The starting design is a 64-residue helical minibinder, modelled against a bacterial HIT domain-containing protein. All structures and outcomes here are computed, and none comes from a binding experiment.

Target: MITTKCIFCEIIAGREPGEVLHDDNDVVVIRNILKWVPVMLLAMPKNHLTQAELWTNTIVSRVAQVAAELGAVYCPNGFRLLANFGVDGMQSQEHGHLHVLGGIHLGPYA

Starting design: NREYLKDPRIQSLLLDMLESFRGAGTLKAMAAVQDEYEAKIKELFTESEQEFLFMFLAANGVGN

Folding the sequences together gives this model.
Amino acid sequence: MITTKCIFCEIIAGREPGEVLHDDNDVVVIRNILKWVPVMLLAMPKNHLTQAELWTNTIVSRVAQVAAELGAVYCPNGFRLLANFGVDGMQSQEHGHLHVLGGIHLGPYA
Amino acid sequence: NREYLKDPRIQSLLLDMLESFRGAGTLKAMAAVQDEYEAKIKELFTESEQEFLFMFLAANGVGN
Repeated sequence: MITTKCIFCEIIAGREPGEVLHDDNDVVVIRNILKWVPVMLLAMPKNHLTQAELWTNTIVSRVAQVAAELGAVYCPNGFRLLANFGVDGMQSQEHGHLHVLGGIHLGPYA
Repeated sequence: NREYLKDPRIQSLLLDMLESFRGAGTLKAMAAVQDEYEAKIKELFTESEQEFLFMFLAANGVGN
């Protein structure tokens, strides 16, 4: 059995290069390597929590607060905060995180 | 353009892309998945479909 390493944990530990925009004791925000949208940030707890664990843990308030602060800085015309859960939500990474999406008009909601 | 989400070709593309992102274990692999699917979308879909797909990817944070 092969267990895929958590790419976000590797970035947080400094073993995988990443563009870190915020780093405190509890919360990290990185700029996504993907370029689908001009501003695509990932706010997350430093500790590896699944998406379900994150959203039932009080740390989620800090993750969301930091995400919104950076969203306002990087996206003066507005931004979307978005979390994806499970297959129907198109979740691809197990480490819980909140997207900050902006820099372009994002169109209608799903 | 929610009608595009009912198209089996688009459904298959999005599911394959999701599985490819799930299997990527490094940032380099993630970037390679993005490049592969950007190329597939540009080659295999009409301009209207491409506009939908890239907006869908952007608006939903697909890949991470």

Binder Leu14 and Leu18, in the second helix, rest on target Met90. Binder Leu27, in the third, meets target Ile7, Ile11 and Ile33. The fourth helix lies against target Trp36, and the tail reaches target Asn32, His97 and His99. Each mutant is compared with the reference, the best design so far. Substitutions are always in the binder, and the partners they touch are in the target.

What do L18I and L27Q do? Leu18 touches target Met90 and Ser92, while Leu27 meets the three isoleucines and makes a backbone hydrogen bond to Glu16.

Result: The mutant is far superior by the score and becomes the reference. Ile18 keeps Met90. Gln27 keeps leucine's contacts and adds packing and a backbone-directed hydrogen bond at Pro17. An amide may suit this border between greasy side chains and exposed backbone, though neither substitution is tested alone.

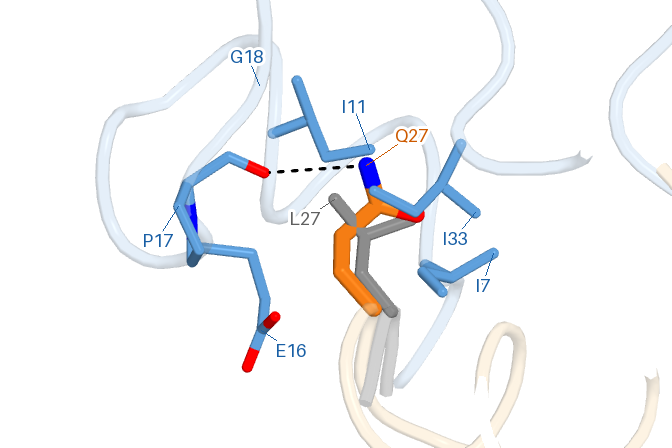
L27Q with target Ile7, Ile11, Glu16, Pro17 and Ile33, showing the old side chain in gray, the new in orange and the target in blue. These views use one predicted model apiece and draw its polar contacts as dashes; a bond that most other predictions lack is treated as absent in the text.

How do L14T, I18S and R22Y fare in the second helix? Leu14 and Ile18 lean on target Met90, and Arg22 touches Ser92 and hydrogen-bonds to the Gln91 backbone.

Result: The calculation disfavors them. Thr14 still reaches Met90 and Tyr22 trades the Gln91 bond for one to Glu94, but Ser18 only grazes the target. Shorter side chains probably cover the methionine less well.

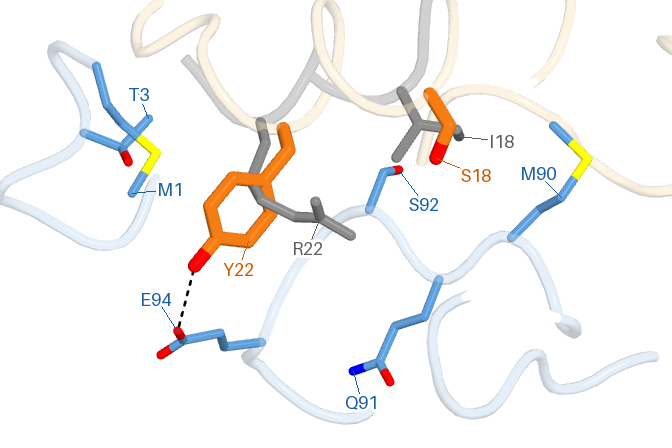
R22Y and I18S with target Met90, Gln91, Ser92 and Glu94.

What about A31D, N60Q and V62S? Ala31 brushes target Ile33, Asn60 bonds through its backbone to Asn84, and Val62 touches Met90 and makes a backbone bond to Trp36.

Result: The modelled interaction gets much weaker. Gln60 keeps its bond and reaches Met90, but Asp31 has no lasting partner and Ser62 loses valine's hold. Despite a new salt bridge from binder Asp35 to target Lys35, polar groups beside hydrophobic surface may be costly.

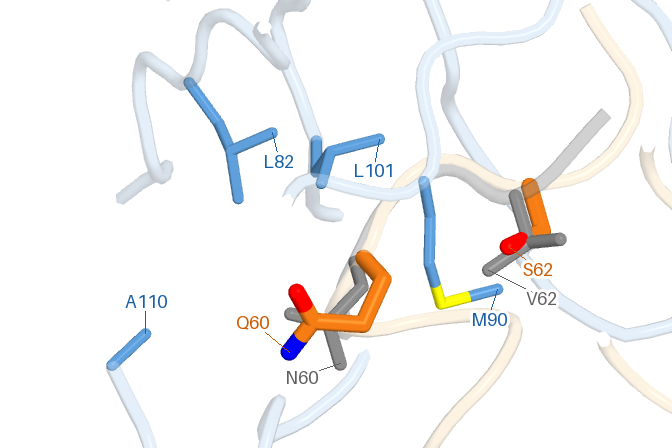
N60Q and V62S with target Leu82, Met90 and Leu101.

What follows from L14Y, Q34S and F56I? Leu14 and Phe56 flank target Met90. Binder Gln34 lies against target Leu34 and Trp36 and bonds to the Lys35 backbone.

Result: This mutant is far inferior by the score. Tyr14 stays on Met90, but Ile56 loses contact, Ser34 hardly reaches its loop, and binder Val62 drops its Trp36 bond. These losses may add up.

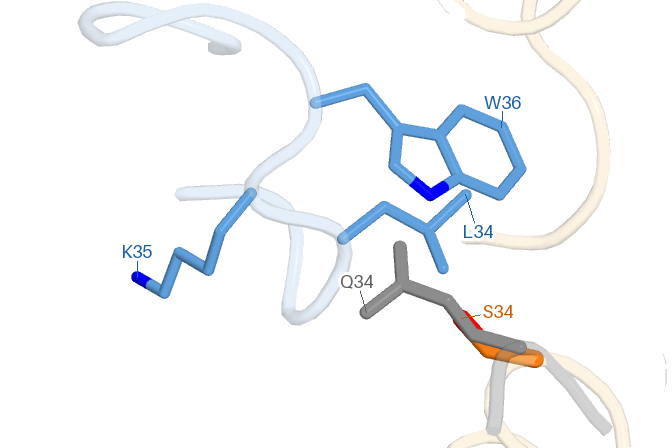
Q34S with target Leu34, Lys35 and Trp36.

How does the design respond to Q27E and L57F? Gln27 spans the target's isoleucines, Glu16 and Pro17, and Leu57 sits on Trp36.

Result: The calculation strongly disfavors the pair. Phe57 stays on Trp36, while Glu27 retains only Ile11 and Ile33. Glutamate is the likelier cause, since it cannot donate a hydrogen bond to the Pro17 carbonyl and brings negative charge near Glu16.

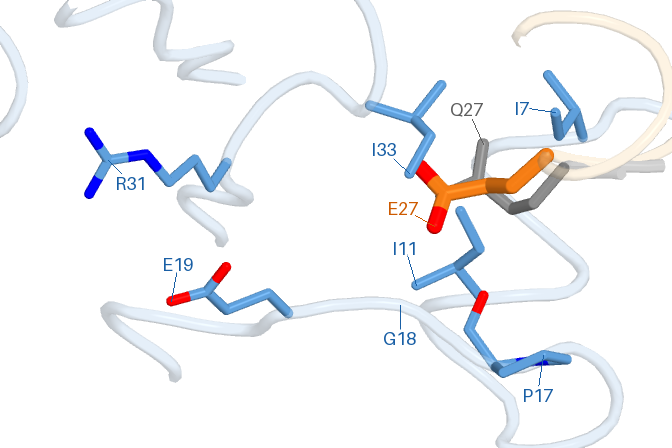
Q27E with target Ile7, Ile11, Pro17 and Ile33.

What happens with R2E, Q34S and N64S? Arg2 skims target Ala110, Gln34 holds the Trp36 loop, and the terminal Asn64 touches Phe8 and Leu34 and hydrogen-bonds to Asn32.

Result: The score is essentially unchanged, and the reference stays. Glu2 is free of the target, Ser34 touches Trp36, and Ser64 bonds to Asn32 while meeting Leu42 and His99. Q34S alone therefore seems unlikely to explain the earlier drop.

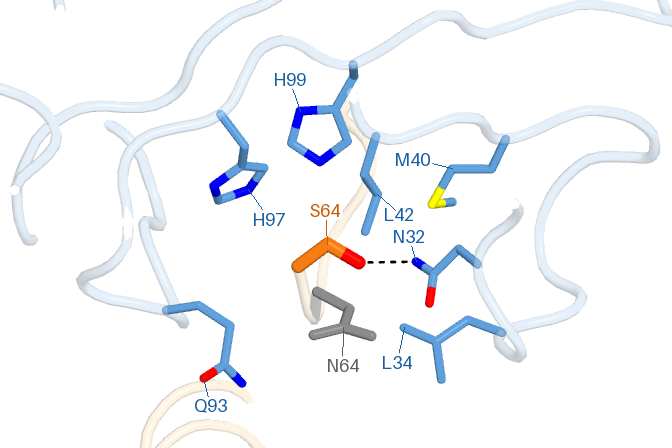
N64S with target Asn32, Leu42 and His99.

Where do F21N and A58T lead? Phe21 covers target Leu34, and Ala58, in the fourth helix, nestles against Trp36 and Val37.

Result: The modelled interaction weakens sharply. Asn21 makes a backbone bond to Gln93 but uncovers Leu34, and Thr58 bonds to the Trp36 backbone while keeping Val37. The new bonds apparently cannot offset lost aromatic packing or possible crowding at 58.

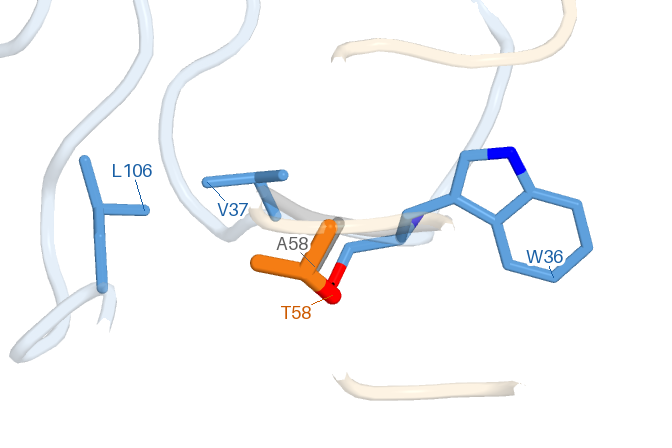
A58T with target Trp36, Val37 and Leu106.

What is the effect of I18Q and V62I? Both old residues touch target Met90, and Val62 also has its backbone bond to Trp36.

Result: The calculation favors this mutant, making it the reference. Ile62 preserves valine's contacts. Gln18 lies on Val87 and Met90, bonds to the Val87 and Gln91 backbones, and uses its own backbone to reach Ser92. As at 27, glutamine plausibly combines packing with bonds to an exposed loop, although Ile62 may contribute too.

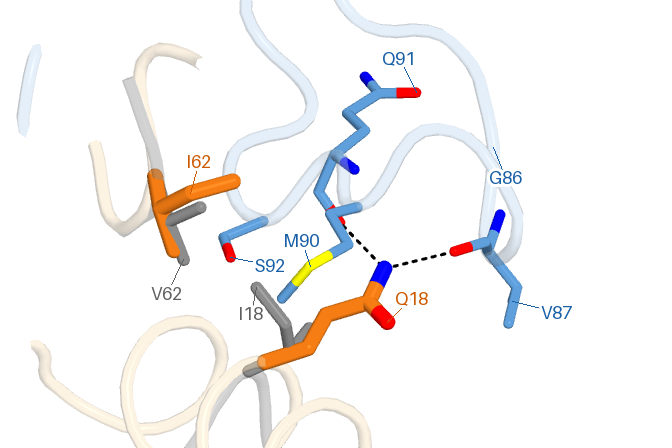
I18Q and V62I with target Val87, Met90, Gln91 and Ser92.

How do R2M, F54S and N60V compare? Arg2 is at the fringe near target Ala110, Phe54 rests on Trp36, and Asn60 has its backbone bond to Asn84.

Result: The mutant is inferior by the score. Val60 keeps that bond, but Met2 and Ser54 find no stable partner, and binder Gly61 loses bonds to Asn84 and His99. Removing a ring from Trp36 and disturbing the tail could both matter.

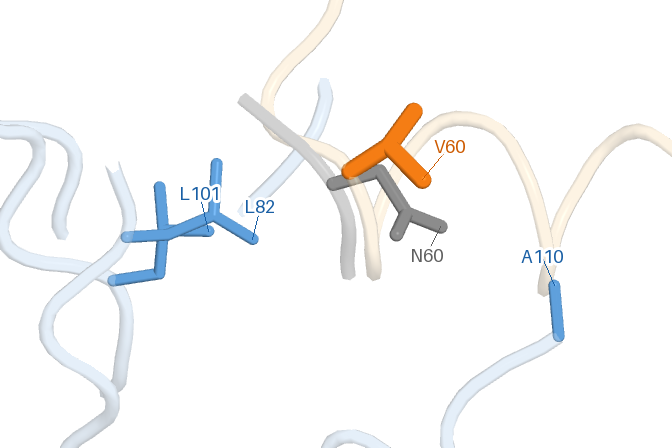
N60V with target Leu82, Leu101 and Ala110.

What if valine enters through M30V, Q34V and N64V? Met30 lightly touches target Ile33 and its neighbors, Gln34 bonds to the Lys35 backbone, and Asn64 bonds to Asn32 beside Phe8 and Leu42.

Result: The modelled interaction gets weaker. Val30 meets Ile33, Val34 meets Leu34 and Trp36, and Val64 meets Phe8 and Gln93. Valine cannot replace either side-chain hydrogen bond, which may explain the decline.

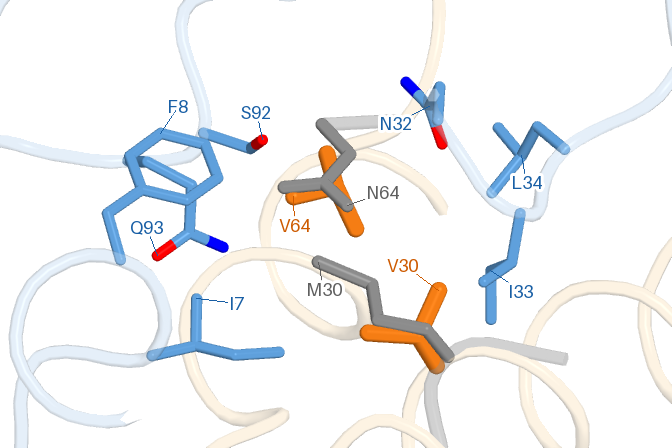
N64V and M30V with target Phe8, Asn32, Ile33 and Gln93.

What comes of F54Y and A58Q? These fourth-helix positions touch target Trp36 and Val37, respectively.

Result: They are disfavored by the calculation. Tyr54 makes only glancing contact with Trp36, and Gln58 bonds to its backbone but gives up Val37. Extra bulk and polarity may fit this hydrophobic patch poorly.

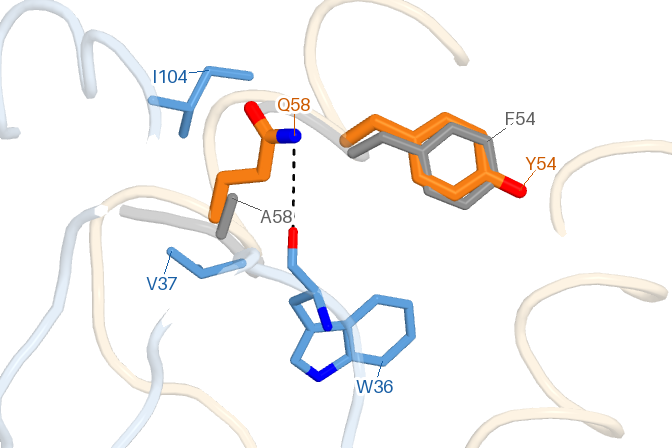
A58Q and F54Y with target Trp36, Val37 and Ile104.

What do Q18E, Q27M and G63N bring? The two glutamines bond to target backbone at Val87, Gln91 and Pro17, while Gly63 passes lightly by Leu34, Ser92 and Gln93.

Result: The score is far inferior, and the binder cannot be placed reliably, so new contacts are unknown. Losing both amide donors is a plausible cause, as is restricting the tail's glycine.

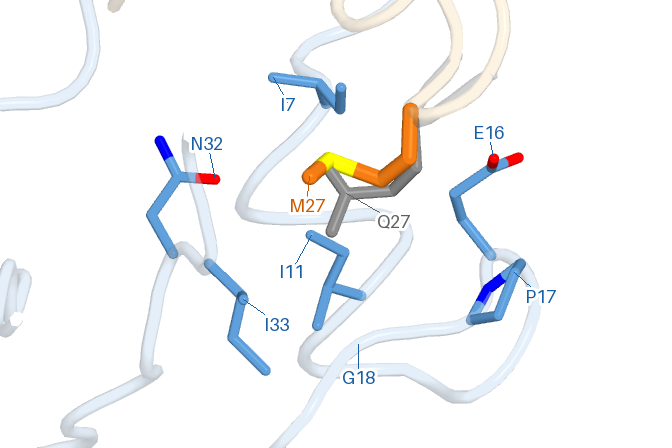
Q27M with target Ile7, Ile11, Glu16, Pro17 and Ile33.

How does the fourth helix take M55A, L57F and A58G? The old residues touch target Leu106, Trp36 and Val37, in that order.

Result: The modelled interaction gets stronger, and this mutant becomes the reference. Ala55 leaves the target, Phe57 sits on Trp36, and Gly58 makes only faint contacts. Binder Met17 now meets Trp36, and Gln18 adds a bond to the Gly86 backbone. Smaller residues may let the helices settle differently, but the credit cannot be divided.

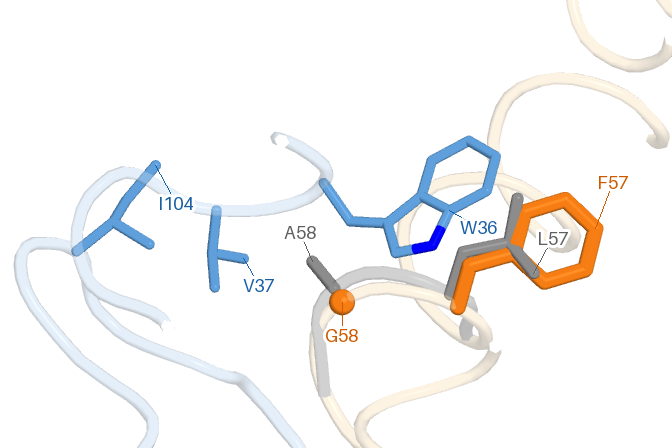
A58G and L57F with target Trp36, Val37 and Ile104.

What changes with R22L and G58Y? Arg22 lies on target Ser92, and Gly58 sits near Trp36, Val37, Leu101 and Leu106.

Result: The pair is heavily disfavored by the calculation. Leu22 scarcely reaches Ser92. Tyr58 touches Val37, but binder Met17 moves off Trp36 and Gln18 loses its Ser92 bond. Like threonine and glutamine before it, tyrosine may be too large at 58.

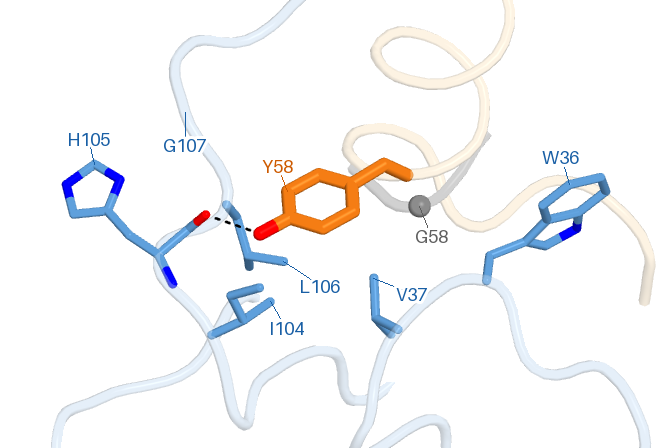
G58Y with target Trp36, Val37 and Leu106.

What is the outcome of R2K and L14A? Arg2 here hydrogen-bonds to the backbone of target Ala110, and Leu14 rests on Met90.

Result: The mutant scores as far inferior. Lys2 has no lasting contact, and Gln18 loses its Gly86 bond. Ala14 still touches Met90, presumably covering less of it. The contacts do not fully explain so large a drop.

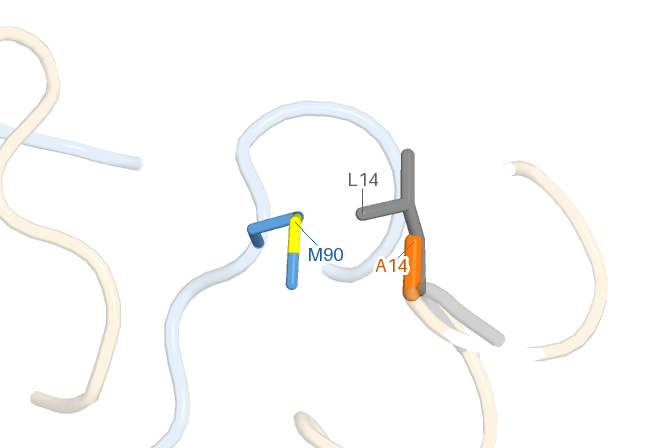
L14A with target Met90.

How do R22L, A59L and I62T play out? Arg22 touches target Ser92, Ala59 bonds through its backbone to Arg80, and Ile62 has its Met90 contact and Trp36 bond.

Result: The modelled interaction is much weaker, with no trustworthy arrangement from which to read contacts. Crowding at 59, polarity at 62 or the loss of arginine could each be responsible.

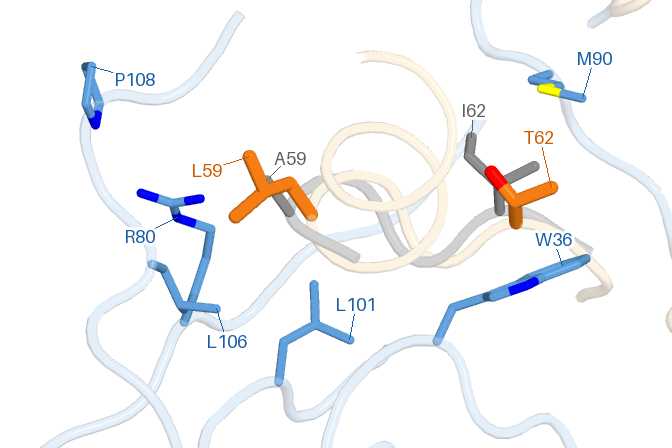
A59L and I62T with target Trp36, Arg80, Met90 and Leu106.

The best design overall carries L18Q, L27Q, M55A, L57F, A58G and V62I. It is far superior to the start by the score, and its interface is predicted with confidence.

Final design: NREYLKDPRIQSLLLDMQESFRGAGTQKAMAAVQDEYEAKIKELFTESEQEFLFAFFGANGIGN

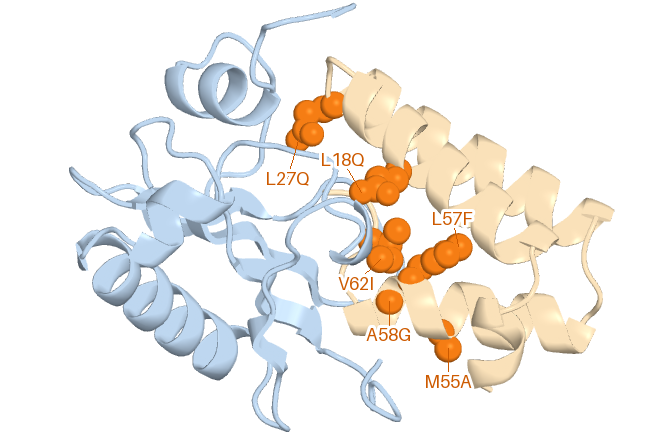
The whole final complex, with the target in pale blue, the binder in pale orange and side chains that differ from the start as orange spheres.

For this target, the predictions favor hydrophobic packing combined with neutral hydrogen-bond donors facing exposed backbone. Glutamine suits binder position 18, against the target's Gly86 to Ser92 loop, and position 27, between Pro17 and the isoleucines. Leucine at 14 and valine or isoleucine at 62 cover target Met90, phenylalanine at 21 covers target Leu34, and phenylalanines at 54 and 57 meet target Trp36. Positions 58 and 59 appear best kept small, while 64 seems to need a polar group for target Asn32. The tail's backbone bonds and binder Arg22 and Gln34 are also worth preserving.

The predictions argue against glutamate at 18 or 27, bulk at 58, hydroxyl side chains at 62, and shrinking the residues that cover Met90 and Leu34. Because every mutant combines substitutions, these preferences remain inferences.